# Tuning a minibinder against a Peptoniphilus serine/threonine kinase

The target is a non-specific serine/threonine protein kinase from Peptoniphilus, or possibly one domain of it: MKVIKLNIPKEPQFFSSVRLLTSGLLMSYQLDFDQIEDVKAAVNEGLNIAMKHDCSLDIDLEYRISEEKVEIEISGFCPNVTDETSEETELAKTIINCLVDESRIEEDKLQLIINLV

The starting binder is a helical protein of 92 residues: MSLEEFYREMKSDIREYYRVYAALRAILNGGDEDDVDDFFDDASSDGDDDVLRLLLKAANAESPEEYREFFDLVRRALLTALNSYIAERAAQ

Predicted complex (target, then binder):
């Protein structure tokens, strides 16, 4: 299992760099172009949800990659915000649910799971 | 048409509308040019997408209200595509 960690400021100018990294990390696995685009979109939506939370100045991403799956964990969420139920946040959750195999939003993080097998 | 091919086509609508939605949102939020460029690449190469034309009109909107109208149209189209996909997946 390979683990890649990234920390960025909560600023939109760094989101394209995250998408580029995500693409680069996944290119060597059994994912086609459309599947990689789906993961990038889900990560992008996770970043946009995290931007709505002001209890931290940073976003941490952790990629855990094995032969069987890719796990992506995005932090920067406020604890015990059960949550602001904005139309944008609900749409983002729906997008994520459609584009990855599993997603979970906990108190302070979002977890994405993509099965490779 | 196979079942797998059918689902692939339904996700194609989601991907198309998402790119336009994300581009318009980036403009609204004062996003970086790299964000906008990332989401424009495939749409501009096709040239026939009515939603892409709405994005271009939003970029040249004469008022905040006109821009919001185009954004809301794209957002609703995206939501419709998502709900259709969810419904078909659940029927399986």
């Amino acid at each position: 299992m390979k683990v890649i960690k990234l920390n960025i400021p909560k600023e939109p100018q760094f989101f394209s760099s995250v998408r580029l990294l995500t693409s680069g990390l996944l290119m060597s696995y059994q994912l086609d172009f459309d599947q990689i685009e789906d993961v990038k979109a889900a990560v992008n939506e996770g970043l946009n949800i995290a931007m709505k939370h002001d209890c931290s100045l940073d976003i941490d991403l952790e990629y855990r990659i094995s032969e069987e799956k890719v796990e992506i964990e995005i932090s920067g969420f406020c604890p015990n915000v059960t949550d602001e139920t904005s139309e944008e946040t609900e749409l983002a959750k729906t997008i994520i649910n459609c584009l990855v195999d599993e997603s979970r939003i906990e108190e302070d993080k979002l977890q994405l799971i993509i099965n490779l097998v | 048409m196979s079942l797998e091919e059918f689902y692939r086509e339904m996700k194609s609508d989601i991907r198309e509308y998402y790119r336009v939605y994300a581009a318009l949102r980036a403009i609204l939020n004062g996003g970086d040019e790299d964000d906008v460029d990332d989401f424009f690449d495939d749409a501009s190469s096709d040239g026939d997408d009515d939603v892409l034309r709405l994005l271009l009109k939003a970029a040249n909107a004469e008022s905040p209200e006109e821009y919001r109208e185009f954004f809301d149209l794209v957002r609703r189209a995206l939501l419709t595509a998502l709900n259709s996909y969810i419904a078909e997946r659940a029927a399986q």

The site is mostly helical. On the target, an acidic stretch (D32, D34, E37, D38) leads on to A41, N44 and E45, with P12, Q13, S16 and R19 to one side. Another helix runs from E87 and E88 through a largely nonpolar strip of L91, T94, I95, C98 and L99.

All structures and outcomes here are a model's predictions, plausible but untested by experiment. Each mutant is compared with the parent sequence, meaning the best design up to that point. Mutations always refer to the binder.

## Helix 1 and the acidic face

The first mutant is K11Y+R15H+Y18M. Binder K11 forms a salt bridge with target D38, and R15 bridges target D34 and D38. Y18 rests on the target's A41, E45 and I95 and hydrogen-bonds to N44 and E45. This combination ranks far lower, and the model cannot place it reliably. Losing both positive charges and the tyrosine probably removes too much, though their shares can't be separated.

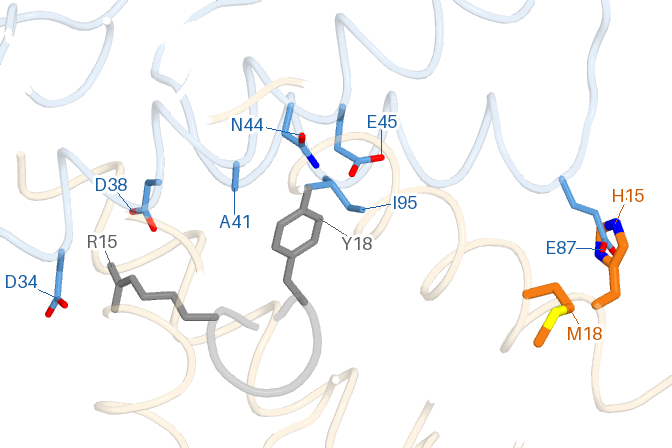
Y18M and R15H laid onto the parent's pose near target D34, D38, A41, N44, E45 and I95, with old side chains gray, new ones orange and target residues blue. Throughout, dashed lines are the polar contacts of just the one model drawn; the text follows the consensus of the predictions, so the two can differ.

K11R+Y21Q+D34N alters the same lysine, along with Y21, which lies against target L91, and binder D34, which only grazes target S16 and R19. Predicted affinity falls sharply, again with no dependable binding mode. Since arginine keeps the charge, my suspicion falls on the loss of the ring beside L91, but any of the three could be responsible.

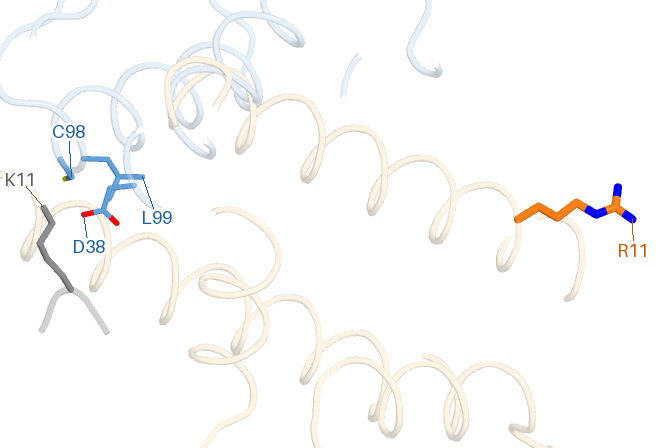
K11R laid onto the parent's pose, with target D38, C98 and L99.

## Helix 4 and the edges of the site

In R75Q+R89V, the first arginine pairs with target E87 and leans on L91, while the second just brushes target N97. The ranking hardly moves, so the parent stays. Q75 keeps the L91 contact and V89 has no lasting partner. The E87 salt bridge seems dispensable, as solvent-exposed ion pairs often are.

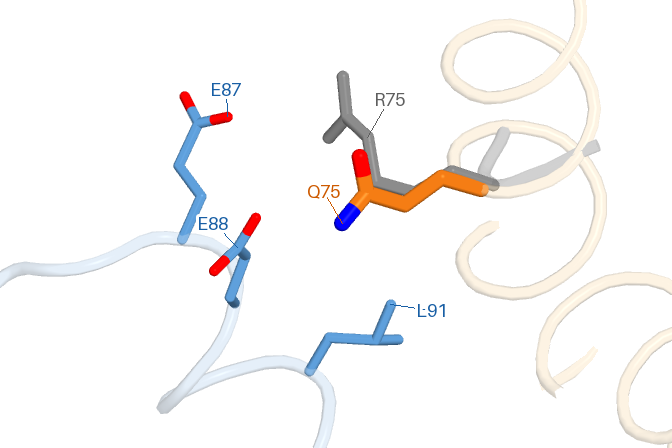
R75Q with target E87, E88 and L91.

Next comes D32P+D42E+Y85F. Binder D32, in a loop, touches target Q13, D42 has no stable contact, and Y85 sits on target C98. The mutant ranks higher and becomes the parent sequence. P32 covers both P12 and Q13 of the target, F85 stays on C98, and E42 comes near the like-charged target E37. Elsewhere, binder R89 gains hydrogen bonds to target N97, including its backbone, while R25 leaves target N48. Proline may stiffen the loop and add nonpolar contact, but the gain belongs to the set.

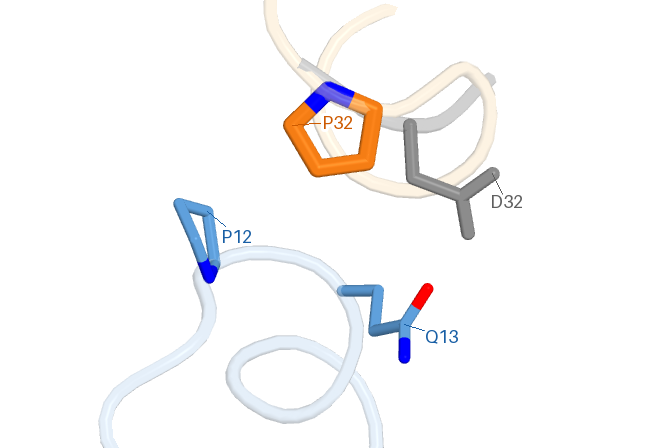
D32P beside target P12 and Q13.

R75N+I86R+R89Q replaces the arginine on target E87 and L91, the isoleucine on C98, and the arginine now bonded to N97. It is predicted to weaken binding and is dropped. N75 scarcely reaches L91, R86 lies across T94 and C98, and Q89 loses N97. Unlike the earlier valine, this change at 89 has hydrogen bonds to give up. A charge on the nonpolar strip may also cost something.

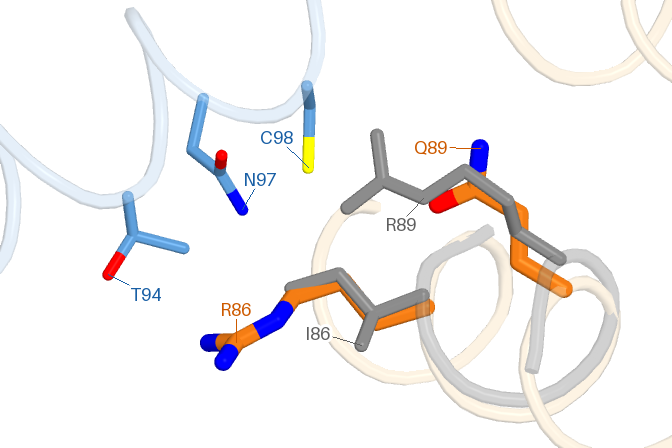
I86R and R89Q with target T94, N97 and C98.

## Around target E45, S16 and R19

R25E+D34S reverses the charge that pairs with target E45 and shortens binder D34, which in this parent hydrogen-bonds to target S16. The mutant ranks much lower and has no trustworthy pose. A glutamate facing target E45 and E88 should be repelled, although D34S may contribute too.

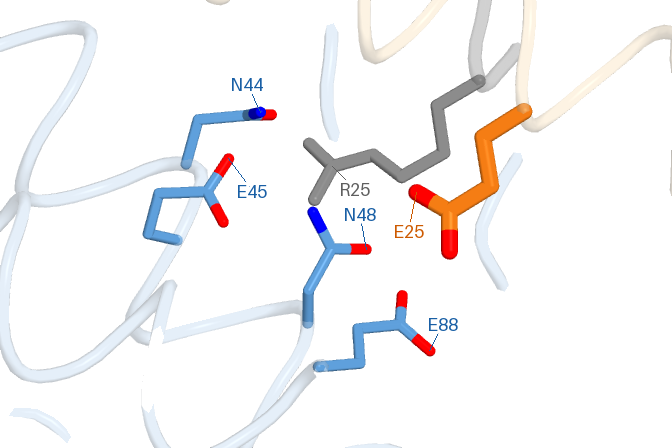
R25E laid onto the parent's pose, with target N44, E45, N48 and E88.

D35Q+L79I changes an aspartate paired with target R19 and a leucine at the fringe of target L91. Predicted affinity is essentially unchanged, and neither mutation is kept. Q35 moves against target P12 and I79 settles on L91. Binder D38 trades target R19 for S16, binder R19 pairs with target E37, and binder F39 and L78 lose target N44 and I95, respectively. The gains and losses appear to cancel.

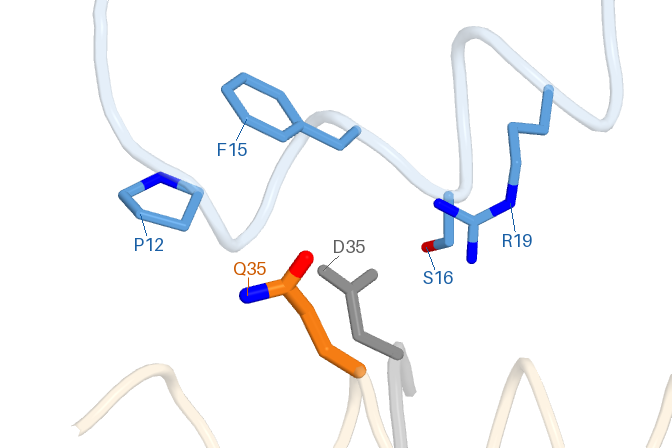
D35Q with target P12, F15, S16 and R19.

## Helix 1 and the neighboring helices

S12R+R19Y involves two lightly engaged positions: binder S12 makes no consistent contact, and binder R19 is only just within reach of target E37. Predicted affinity rises, and both mutations carry forward. R12 forms a salt bridge with target D34, and Y19 hydrogen-bonds to E37. Binder R8, R15 and R25 also gain contacts with target D34, E37 and E88, respectively. Fuller pairing with these carboxylates probably explains the gain.

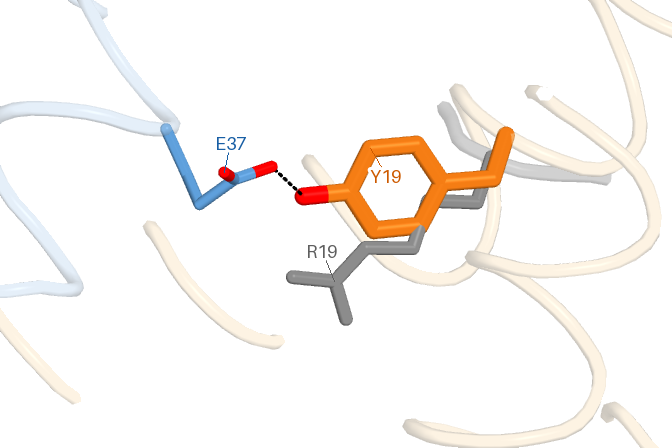
R19Y next to target E37.

Y18H+L82F takes on the tyrosine that spans target A41, N44, E45 and I95, and the leucine nestled against T94, I95 and C98. The pair is predicted to weaken binding severely, and no convincing complex emerges. Histidine lacks tyrosine's reach, and phenylalanine may be too bulky for the leucine's place. Either could spoil the fit.

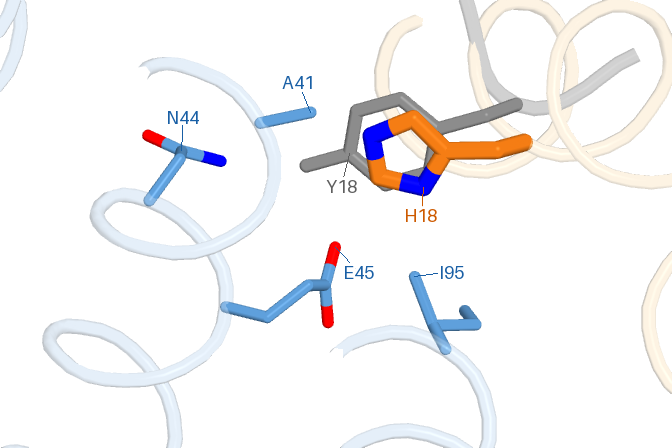
Y18H with target A41, N44, E45 and I95.

With Y21E+R89E, glutamates replace the ring on target L91 and the arginine bonded to target N97. This ranks far below the parent, with its placement left uncertain. Both changes add negative charge against an already acidic target. As with the earlier glutamine at 21, L91 would also lose its aromatic partner.

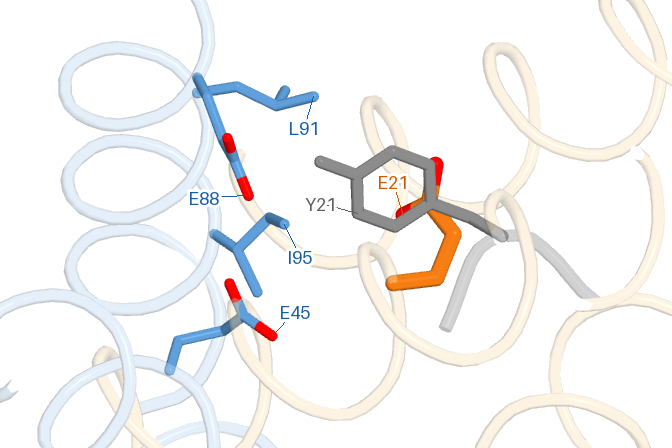
Y21E laid onto the parent's pose, with target E45, E88, L91 and I95.

V51A+R53E lies in helix 3, where neither residue is in regular contact with the target. It ranks higher and is the new parent sequence. A51 and E53 stay clear of the target too, so the contacts don't explain the result. An effect on the binder's own fold is possible.

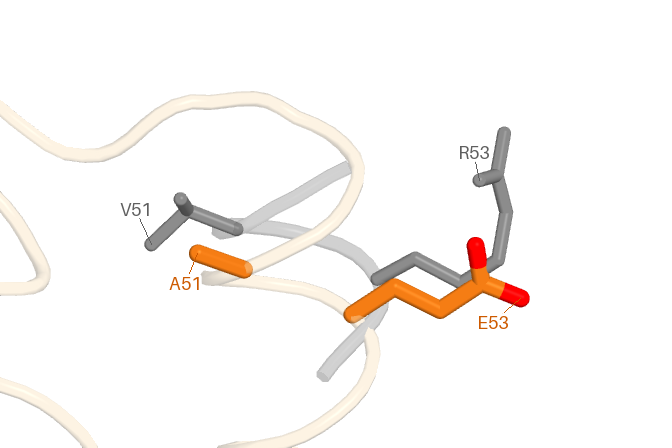
V51A and R53E, with no target residue near enough to draw.

I14Y+P32K swaps an isoleucine that skims target C98 and L99, and the proline on target P12 and Q13. Predicted affinity falls a long way. Y14 does contact L99, but K32 keeps only P12. Binder K11 loses target L99 and R8 loses target D32 and D34, although L79 gains L91. The large ring may push the end of helix 1 away, or the loop may miss its proline.

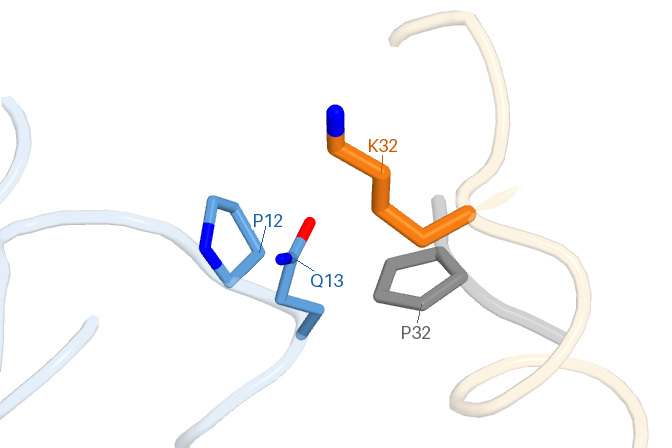
P32K beside target P12 and Q13.

## The charged contacts of helices 1 and 2

In R25K+D38N+D46Q, binder R25 starts out bridging target E45 and E88, binder D38 pairs with target R19, and D46 has no fixed partner. The mutant ranks lower. K25 holds only E88, N38 rests on target S16, and Q46 grazes target E37. Binder D34 also loses its hydrogen bond to S16. The missing salt bridges are a likely cause, and arginine's broad tip should span two carboxylates better than lysine's.

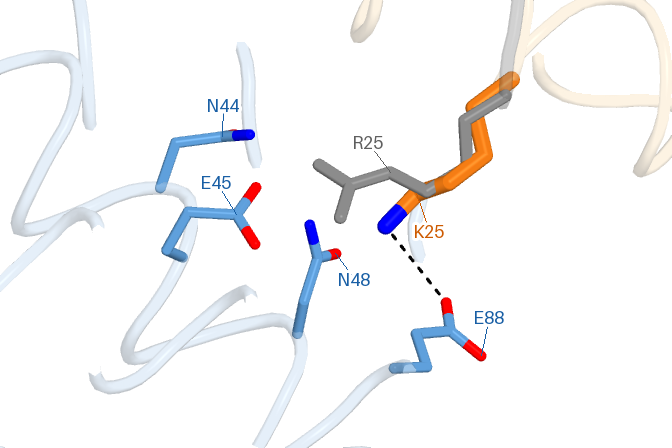
R25K with target N44, E45, N48 and E88.

R8N+R15N removes two arginines. R8 pairs with target D32 and touches D34. R15 bridges target D34 and D38, bonds to the D34 backbone, and lies along E37 and L99. Predicted affinity falls. N8 loses hold of the target, and N15 manages only a hydrogen bond to target D38. Short, neutral amides seem poor substitutes on this acidic patch.

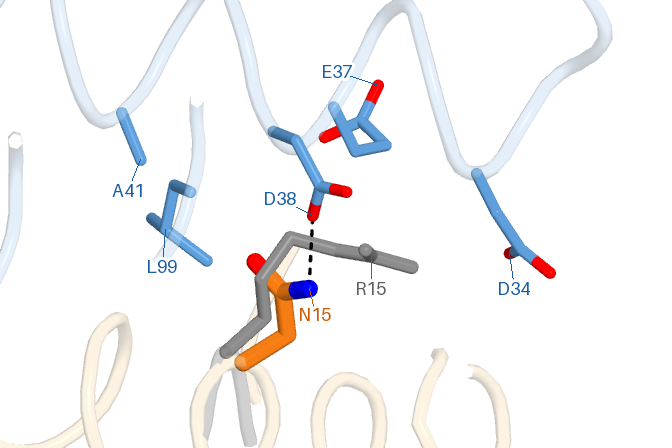
R15N with target D34, E37, D38, A41 and L99.

R12K+R15S+F39K changes R15 again, together with R12, paired with target D34, and F39, which rests on target R19 and N44. It is predicted to weaken binding greatly. K12 preserves its salt bridge, but S15 retains just a hydrogen bond to target D38, and R8 lets go of target D32 and D34. K39 puts a positive charge beside target R19, and binder D46 nears the like-charged target E37. Repulsion probably compounds the loss of R15.

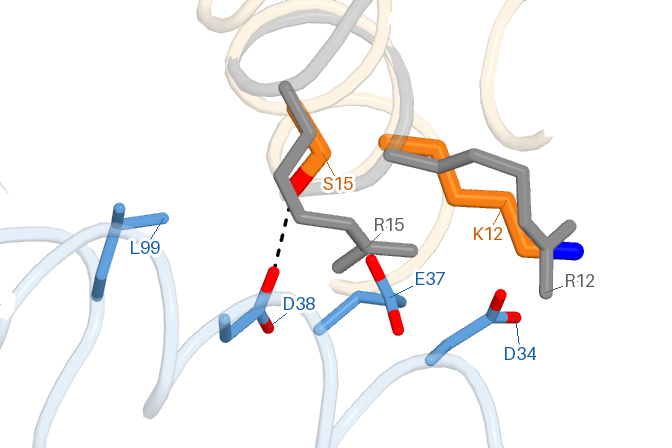
R15S and R12K with target D34, E37, D38 and L99.

R15K+D35E keeps both charges, at the arginine on target D34 and D38 and the aspartate on target R19. It ranks level with the parent, which stays. K15 maintains the salt bridges and the backbone hydrogen bond, though not the L99 contact. E35 still pairs with R19 and adds a bond to the backbone of target S16, while binder D34 loses S16 and E42 loses target K40. A long cation appears sufficient at 15.

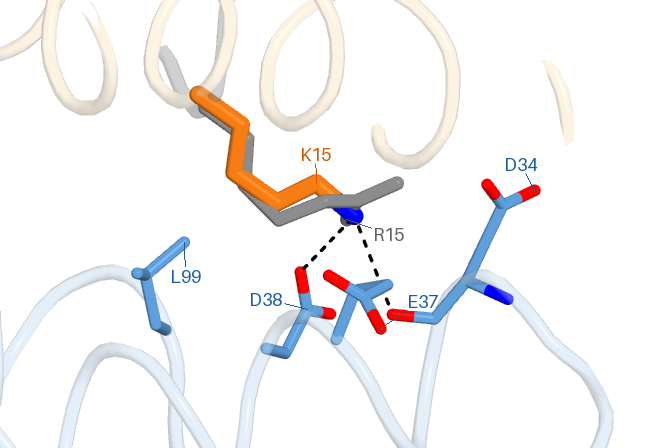
R15K with target D34, E37, D38 and L99.

R15K+Y19W combines that lysine with a change to the tyrosine hydrogen-bonded to target E37. Predicted affinity holds about steady, so the parent is retained. K15 again bridges target D34 and D38, this time reaching L99 too. W19 gives up the hydrogen bond and lies on target K40 and A41, where added packing may compensate.

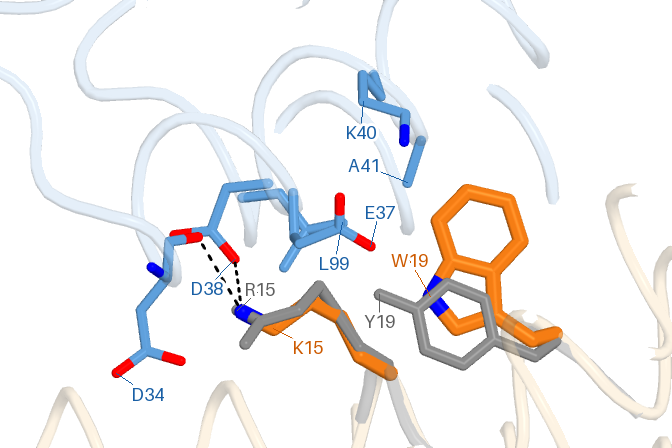
R15K and Y19W with target D34, E37, D38, K40, A41 and L99.

## The resulting complex

The best design carries S12R+R19Y+D32P+D42E+V51A+R53E+Y85F. It ranks far above the start, and its interface is modelled with confidence: MSLEEFYREMKRDIREYYYVYAALRAILNGGPEDDVDDFFDEASSDGDDDALELLLKAANAESPEEYREFFDLVRRALLTALNSFIAERAAQ

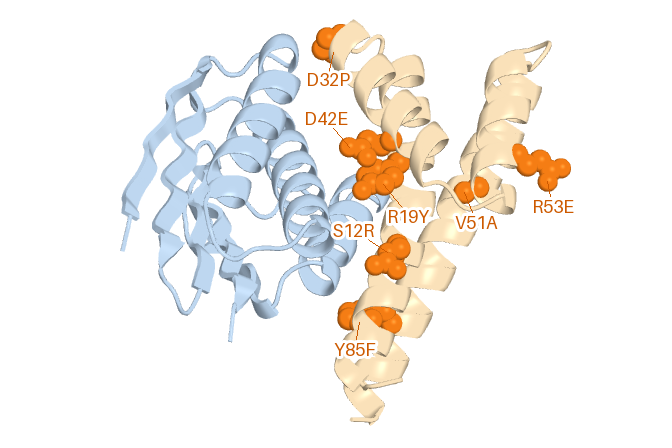
The whole complex, with the target pale blue, the binder pale orange and the side chains that differ from the start as orange spheres.

## What this target wants from a binder

Most mutations came in groups, so individual preferences are inferred. The predictions favor long, positive side chains on helix 1: R8 and R12 toward target D32 and D34, arginine or lysine at 15 across target D34 and D38, and R25 between target E45 and E88. Position 19 accepts tyrosine or tryptophan.

They also favor keeping binder Y18 over target A41, E45 and I95, and Y21 on L91, since every mutant that replaces either ranks far lower. The rest of the nonpolar strip is covered by binder L78, L82, F85 and I86, with R89 bonding to target N97. Position 75 tolerates glutamine.

Near target R19, the favored arrangement is acidic residues at binder 35 and 38 with F39 alongside, although 35 tolerates glutamine. Binder D34 bonds to target S16, and P32 sits against target P12 and Q13.

The predictions argue against short or neutral residues at 15, glutamate at 21, 25 or 89, and lysine at 39 beside target R19. Extra bulk at 14 or 82 and a charge at 86 are also suspect, as each appears only in a mutant that ranks lower.